The starting design is a nanobody that sits against a helical face of the CSON003531 protein from Culicoides, using framework residues as well as all three CDR loops. Every structure and binding outcome here is a computed prediction, and none has been measured in an assay.

Target sequence: MEIRYQFIYLLALYFLNYLQHVHSGVSMDQLRQTGTLLRQSCQPKFKLTDEQADAIRDGAMPDYKEGKCYLNCLLEMLGVLKKGKILADKAIKTAETMLPPEMKDEFIAGINICKDIPLGKDACENALIIAKCAIDNIPQFFLP

Starting design: EVQLVESGGGLVQAGGSLRLSCVASGIDSFGALMAWYRQPPGNERDWVATIILSNGAYADSVKGRFTVSRDNAKNTLYLQMNSLEPEDTATYYCWDADSDIWGQGTLVTVSS

This is the structural model for those sequences.
Amino acid sequence: MEIRYQFIYLLALYFLNYLQHVHSGVSMDQLRQTGTLLRQSCQPKFKLTDEQADAIRDGAMPDYKEGKCYLNCLLEMLGVLKKGKILADKAIKTAETMLPPEMKDEFIAGINICKDIPLGKDACENALIIAKCAIDNIPQFFLP
Amino acid sequence: EVQLVESGGGLVQAGGSLRLSCVASGIDSFGALMAWYRQPPGNERDWVATIILSNGAYADSVKGRFTVSRDNAKNTLYLQMNSLEPEDTATYYCWDADSDIWGQGTLVTVSS
């Protein structure tokens, strides 16, 4: 057990560092930069200040219209919302493609919880409702 | 019915340039989010670039050398690859997030 532990541990550290770099370069790097693109596309459209967008990124859900519509813009660009409705199958496929393996299962479980949440007619209000549901049900959920 | 077809791959010397195209058929338009991935020989598929509407982001290994763009009138996604190096050798794939469709790939070989 001792020799197996040392050898496997050293190989795992070396291989995990290599795989972690590859996974980070593929999944986490892609995720981080995609979030930057989403923010760049949506923040100016609703004239949010950096402080407002930072607050939303940090989990302070907006009580004002422009922030809610910013949330809708983010979710629509990902293909997970359209006209105020959740596209759960597309959301799951996007998560499978873009998220690191360690995040996929929790996001998919949360999407399945949130896909049937009651929604109204206002797309921006619906986006807020969905974002709150995601925060409550996806432990590693984050906004850009 | 819905297909993405990559083209523009081939053999190029290090330092050279290629432009890849990804043409959609069977859909009216691409979604807002599209991406390029590449699979080096014997390796896993790696992310290369993402475009959302007209804004592109890039893996660190290609930033400054590659440019992603789209022409919605032609239903085409592009990847301009400059200053190519042997480590860029891979099969390049396009992906449309909205349809969850991948192309069959185009091989890029960069010789030293």

Residues are numbered sequentially along each chain, not by an antibody scheme. In the binder's CDR1, Ala32 rests on target Met77 and Leu33 on target Met98. CDR2 covers target Gln33, Leu37, Leu38 and Met77, while CDR3 reaches target Lys90, Lys93, Thr97 and Met98. From the framework, Tyr37 hydrogen bonds to target Gln30, Trp47 lies along the same stretch, and Trp102 meets target Thr97. Binder Asp60 sits near a like charge, target Asp29. Each trial makes one swap in the baseline, the best design up to that point.

Taken on its own, L33F appears to disfavor binding in the prediction. Binder Leu33 lies against target Met98, and with phenylalanine there the nanobody cannot be placed reliably. A rigid aromatic ring may fit the methionine less well than leucine does.

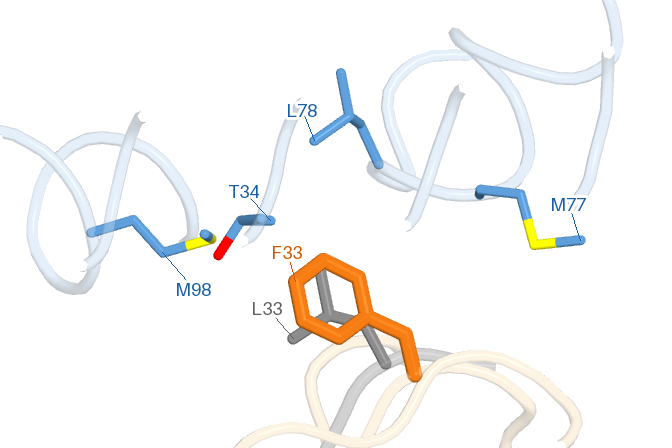
L33F is shown with the old side chain in gray, the new one in orange, and target Thr34, Met77, Leu78 and Met98 in blue. Each close-up shows one of several predicted models, with close polar atoms joined by dashes; only those that persist from model to model count as bonds in the text.

When L33V is applied, contact with the target is predicted to weaken greatly, and again no dependable pose emerges. Valine is shorter than leucine and may not reach target Met98. Since a larger and a smaller hydrophobic residue both lose ground, shape seems to matter here as well as nonpolar character.

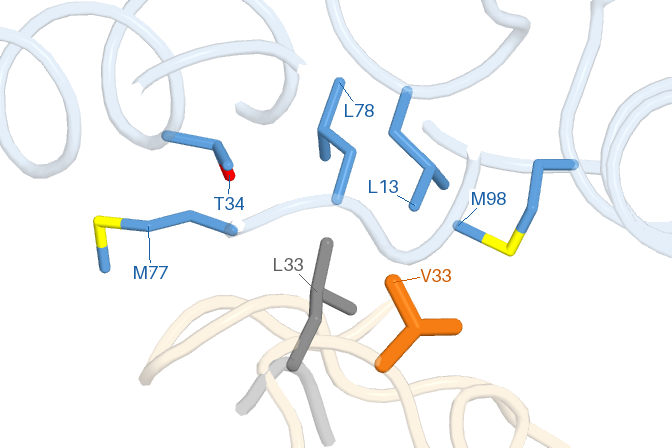
L33V is shown with target Leu13, Thr34, Met77, Leu78 and Met98.

The binder is changed by L53V, with no net effect on predicted binding. Valine leans on target Met77 just as leucine does, which suggests that this CDR2 contact does not need leucine's full length. The baseline stays as it is.

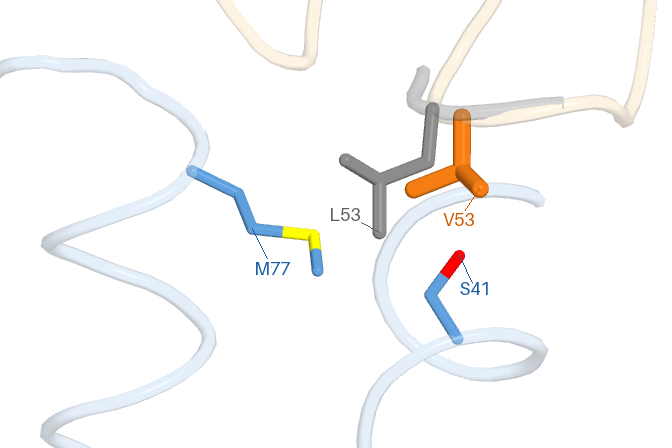
L53V is shown with target Ser41 and Met77.

The G56R variant is expected to bind the target far less tightly than the baseline. Binder Gly56 only grazes target Leu37, and the arginine variant has no trustworthy placement. A long, charged side chain may be hard to accommodate in this version of the loop.

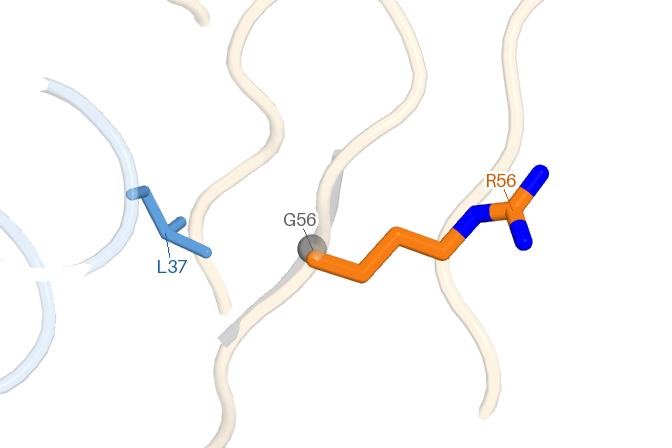
G56R is shown with target Leu37.

As a variant of the baseline, A57G is a stronger predicted binder of the target. Binder Ala57 presses against target Gln33 and Leu37, whereas glycine hardly reaches them. Less contact does not itself explain a gain, but removing the methyl group may let the loop settle more comfortably against the helix. The swap enters the baseline.

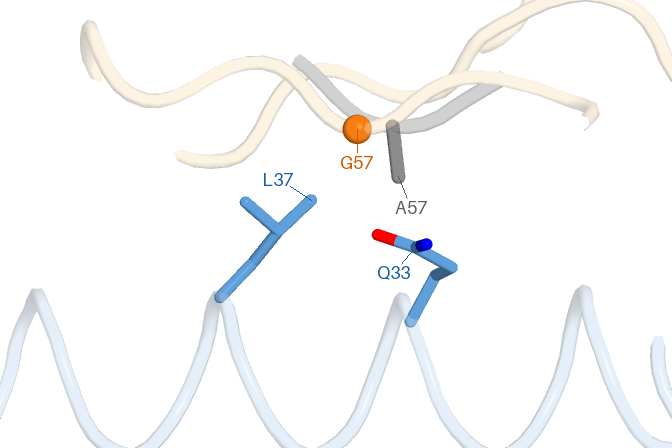
A57G is shown with target Gln33 and Leu37.

Taken on its own in this new baseline, G56T appears to disfavor predicted binding strongly. Glycine's light touch on target Leu37 gives way to a complex with no clear arrangement. Threonine branches close to the backbone and may restrict a shape that CDR2, with its present sequence, needs.

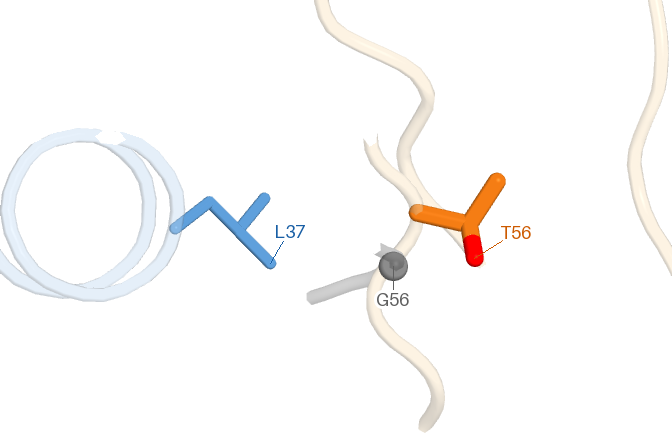
G56T is shown with target Leu37.

When N55Q is applied, modelled contact with the target weakens sharply. In the baseline, binder Asn55 hydrogen bonds to target Ser41, while the glutamine variant cannot be positioned with confidence. Glutamine carries the same amide one carbon farther out, so reach and geometry are the likely problem.

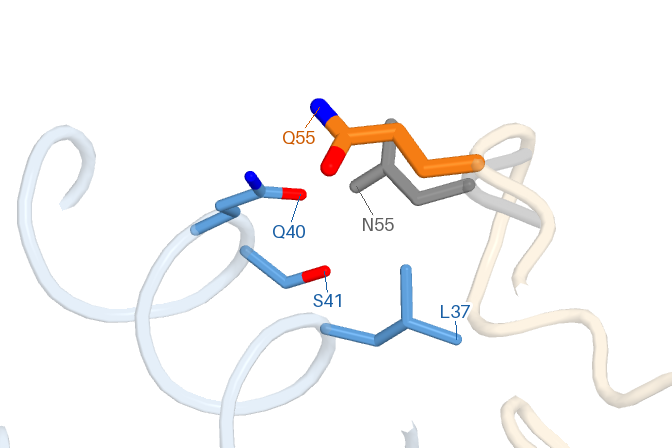
N55Q is shown with target Leu37, Gln40 and Ser41.

The binder is changed by N55M, and what follows for predicted binding is severe impairment. Methionine lies against target Gln40 and Ser41 but does not reproduce asparagine's hydrogen bond to the serine. Together with N55Q, this suggests that a well-placed polar partner suits Ser41 better than extra length does.

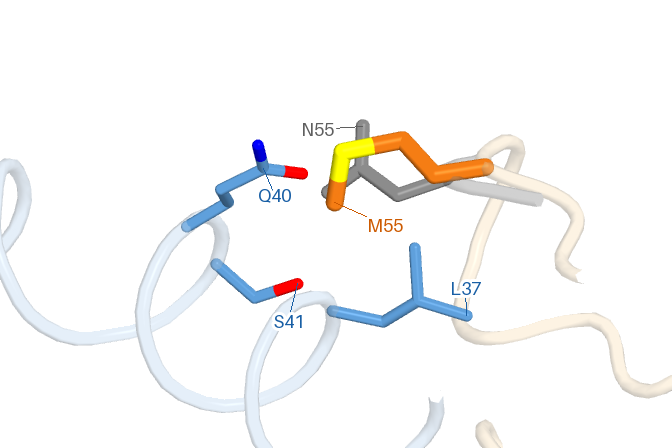
N55M is shown with target Leu37, Gln40 and Ser41.

The G57D variant is predicted to bind less tightly than the baseline. Binder Gly57 skims target Gln33 and Leu37, but aspartate finds no consistent partner and the nanobody docks differently. The position may have too little room for a side chain, particularly a charged one beside a leucine.

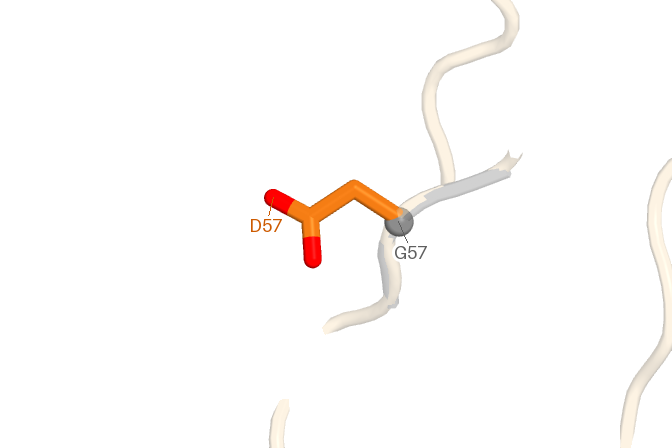
G57D is shown with the old binder laid onto the new pose, and no target residue is near enough to be drawn.

As a variant of the baseline, W95N is a much weaker binder by prediction. Binder Trp95 spreads over target Thr97 and Met98, and with asparagine the pose becomes uncertain. A small polar amide probably cannot replace the broad ring that covers this largely nonpolar patch.

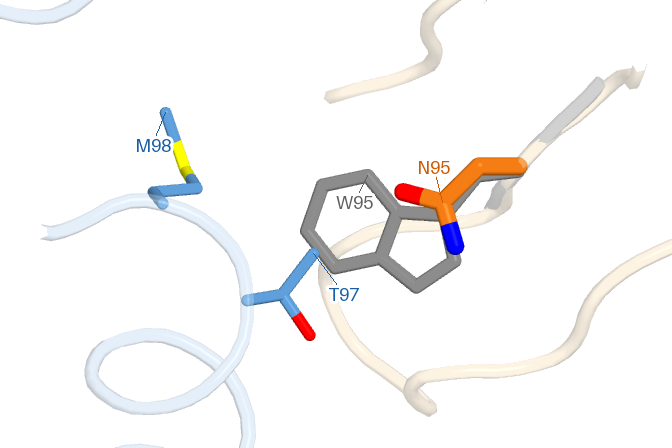
W95N is shown with the variant laid onto the earlier design's pose, beside target Thr97 and Met98.

Taken on its own, L53D appears to favor binding in the model. Binder Leu53 rests on target Met77, whereas aspartate hydrogen bonds to target Ser41 and forms a salt bridge with target Lys45. Binder Asn55 loses its own bond to that serine. The new polar pairing seems to be worth more than the packing offered by either leucine or valine, and L53D joins A57G in the baseline.

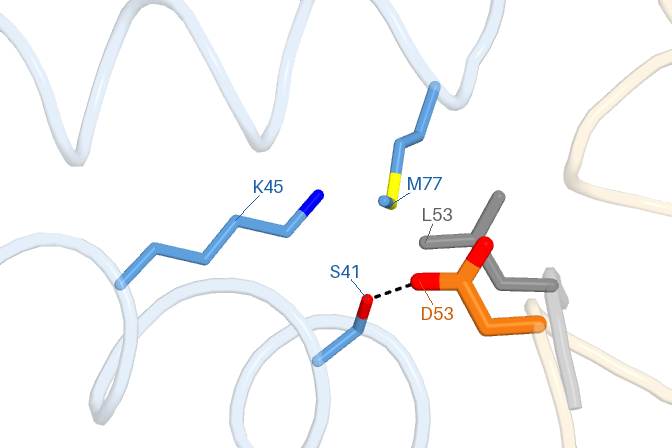
L53D is shown with target Ser41, Lys45 and Met77.

When D100Q is applied, contact with the target is expected to strengthen. Binder Asp100 lies against target Lys93. Glutamine keeps that contact, extends it to target Lys90 and hydrogen bonds to target Thr94, although binder Asp98 gives up its salt bridge with Lys90. The longer, neutral side chain apparently fits well enough to outweigh the lost charge pairing, and the swap is carried forward.

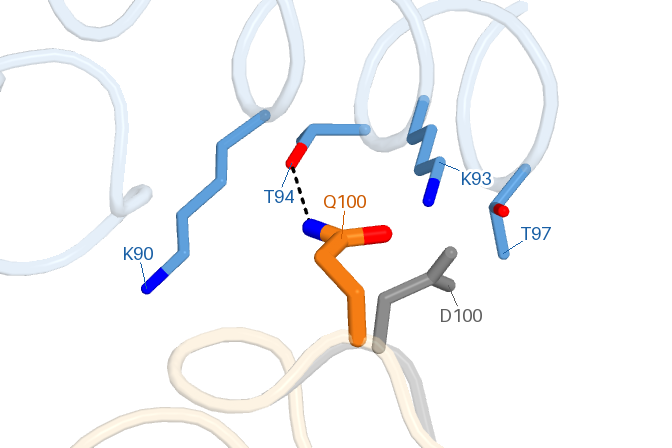
D100Q is shown with target Lys90, Lys93, Thr94 and Thr97.

The binder is changed by I52W, and a large loss of predicted binding follows. Binder Ile52 nestles against target Leu37 and Leu38, while the tryptophan variant finds no convincing seat. The leucines suit a compact aliphatic partner, and the bulky ring probably crowds them.

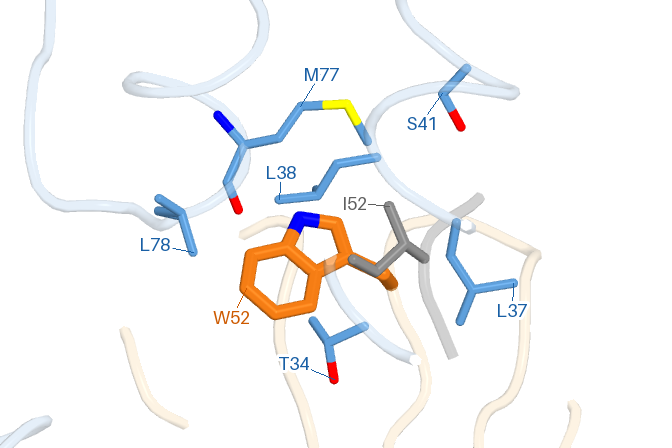
I52W is shown with target Thr34, Leu37, Leu38, Ser41, Met77 and Leu78.

The G56T variant, now made from the baseline carrying L53D+A57G+D100Q, is expected to bind about as well as that baseline, and is not kept. Threonine brushes target Leu37 as glycine does. Binder Asn55 gains contact with that leucine, while binder Tyr37 loses a hydrogen bond to the backbone of target Thr97. The earlier heavy penalty for this swap therefore depends on the surrounding sequence. Perhaps the loop tolerates more once binder Asp53 holds target Ser41, though no trial isolates this.

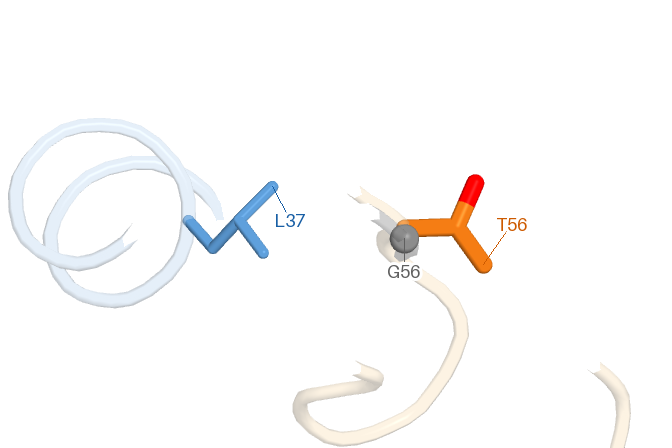
G56T is shown beside target Leu37.

As a variant of the baseline, G57H is computed to be a far weaker binder. Glycine sits lightly over target Gln33 and Leu37, and histidine leaves the nanobody without a reliable pose. Alanine, aspartate and histidine all trail glycine here, which points to tight space or a backbone shape that glycine adopts most easily.

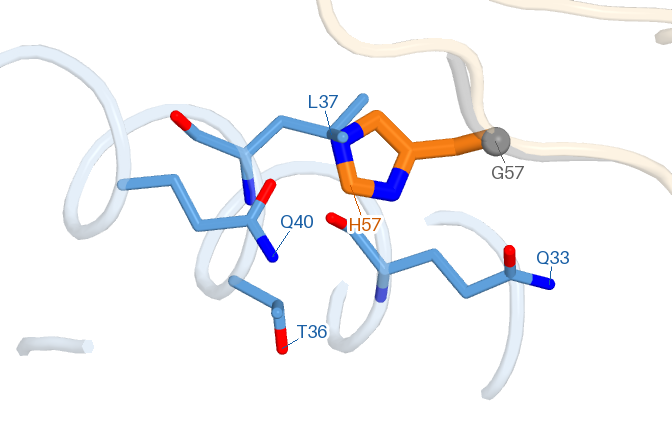
G57H is shown with the variant laid onto the earlier design's pose, beside target Gln33, Thr36, Leu37 and Gln40.

Taken on its own, A97V appears binding-neutral in the prediction. Binder Ala97 scarcely reaches target Leu78, and valine makes fuller contact with it. Binder Trp47 also gains contact with target Asp29, but binder Tyr37 loses its bond to the backbone of target Thr97. The gains and loss may cancel, and the baseline keeps alanine.

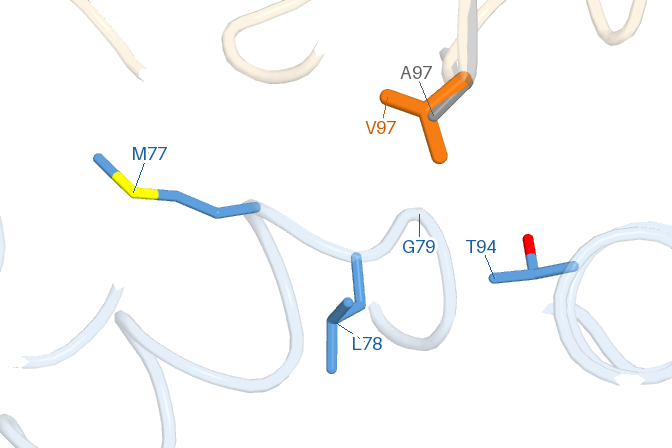
A97V is shown with target Met77, Leu78, Gly79 and Thr94.

When G56A is applied, predicted contact with the target persists essentially unchanged. Alanine, like glycine, makes only glancing contact with target Leu37. In this baseline the position seems to accept a small side chain without profiting from it, and glycine stays.

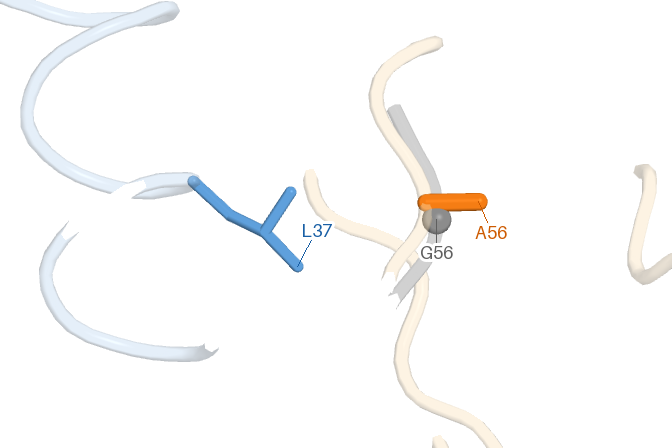
G56A is shown with target Leu37.

The binder is changed by Q100W, and what follows for modelled binding is major impairment. Tryptophan still lies along target Lys90 and Lys93, but the hydrogen bond to target Thr94 is gone. Aspartate also lacks that bond, so it plausibly accounts for glutamine's advantage, although tryptophan's bulk may carry a cost of its own.

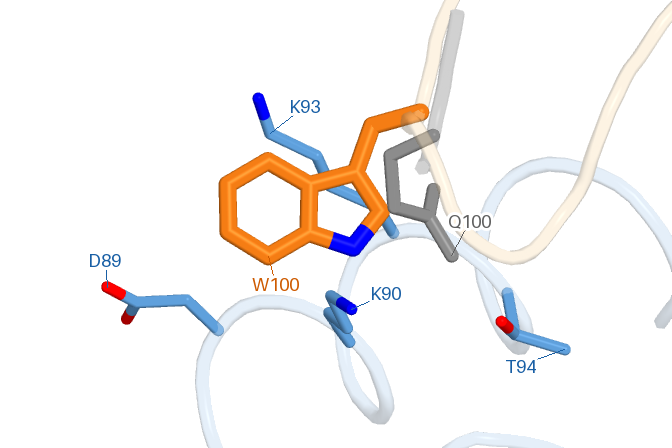
Q100W is shown with target Asp89, Lys90, Lys93 and Thr94.

The best design overall is L53D+A57G+D100Q. It is predicted to bind far better than the starting design, and its interface is modelled with confidence.

Final design: EVQLVESGGGLVQAGGSLRLSCVASGIDSFGALMAWYRQPPGNERDWVATIIDSNGGYADSVKGRFTVSRDNAKNTLYLQMNSLEPEDTATYYCWDADSQIWGQGTLVTVSS

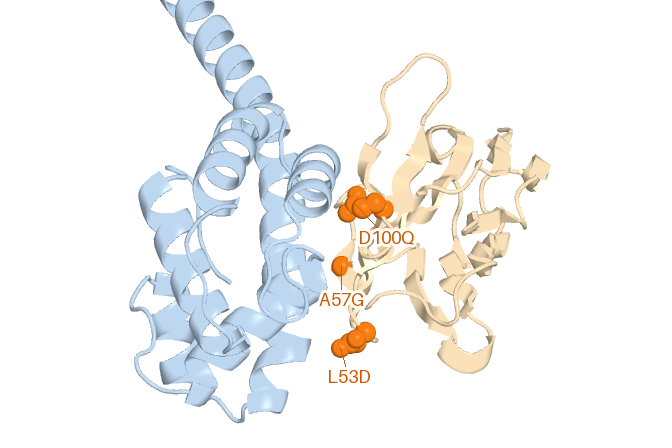
The whole final complex is shown with the target in pale blue, the binder in pale orange, and the side chains that differ from the start as orange spheres.

Against this target, the predictions favor closely fitted hydrophobic contacts flanked by well-placed polar ones. Binder Leu33 suits target Met98, the broad ring of binder Trp95 covers target Thr94, Thr97 and Met98, and the compact binder Ile52 fits target Leu37 and Leu38. Binder position 100 does best with glutamine, which reaches target Thr94 while lying along the nearby lysines. Binder position 53 favors aspartate hydrogen bonded to target Ser41. Its salt bridge to target Lys45 is less certain, as it does not appear in the final model. In the same binder loop, position 57 favors glycine, and position 55 favors asparagine, though its alternatives are tested only before Asp53 takes over the serine.

The predictions argue against resizing binder Leu33, putting a large ring at 52 or 100, trading the ring at 95 for a small polar group, lengthening 55, or adding a side chain at 57. Valine at binder position 97 brings no net gain. Small residues at binder position 56 are tolerated in the final sequence, but threonine and arginine are costly there in earlier ones, so a swap in this loop needs judging again whenever the sequence around it changes.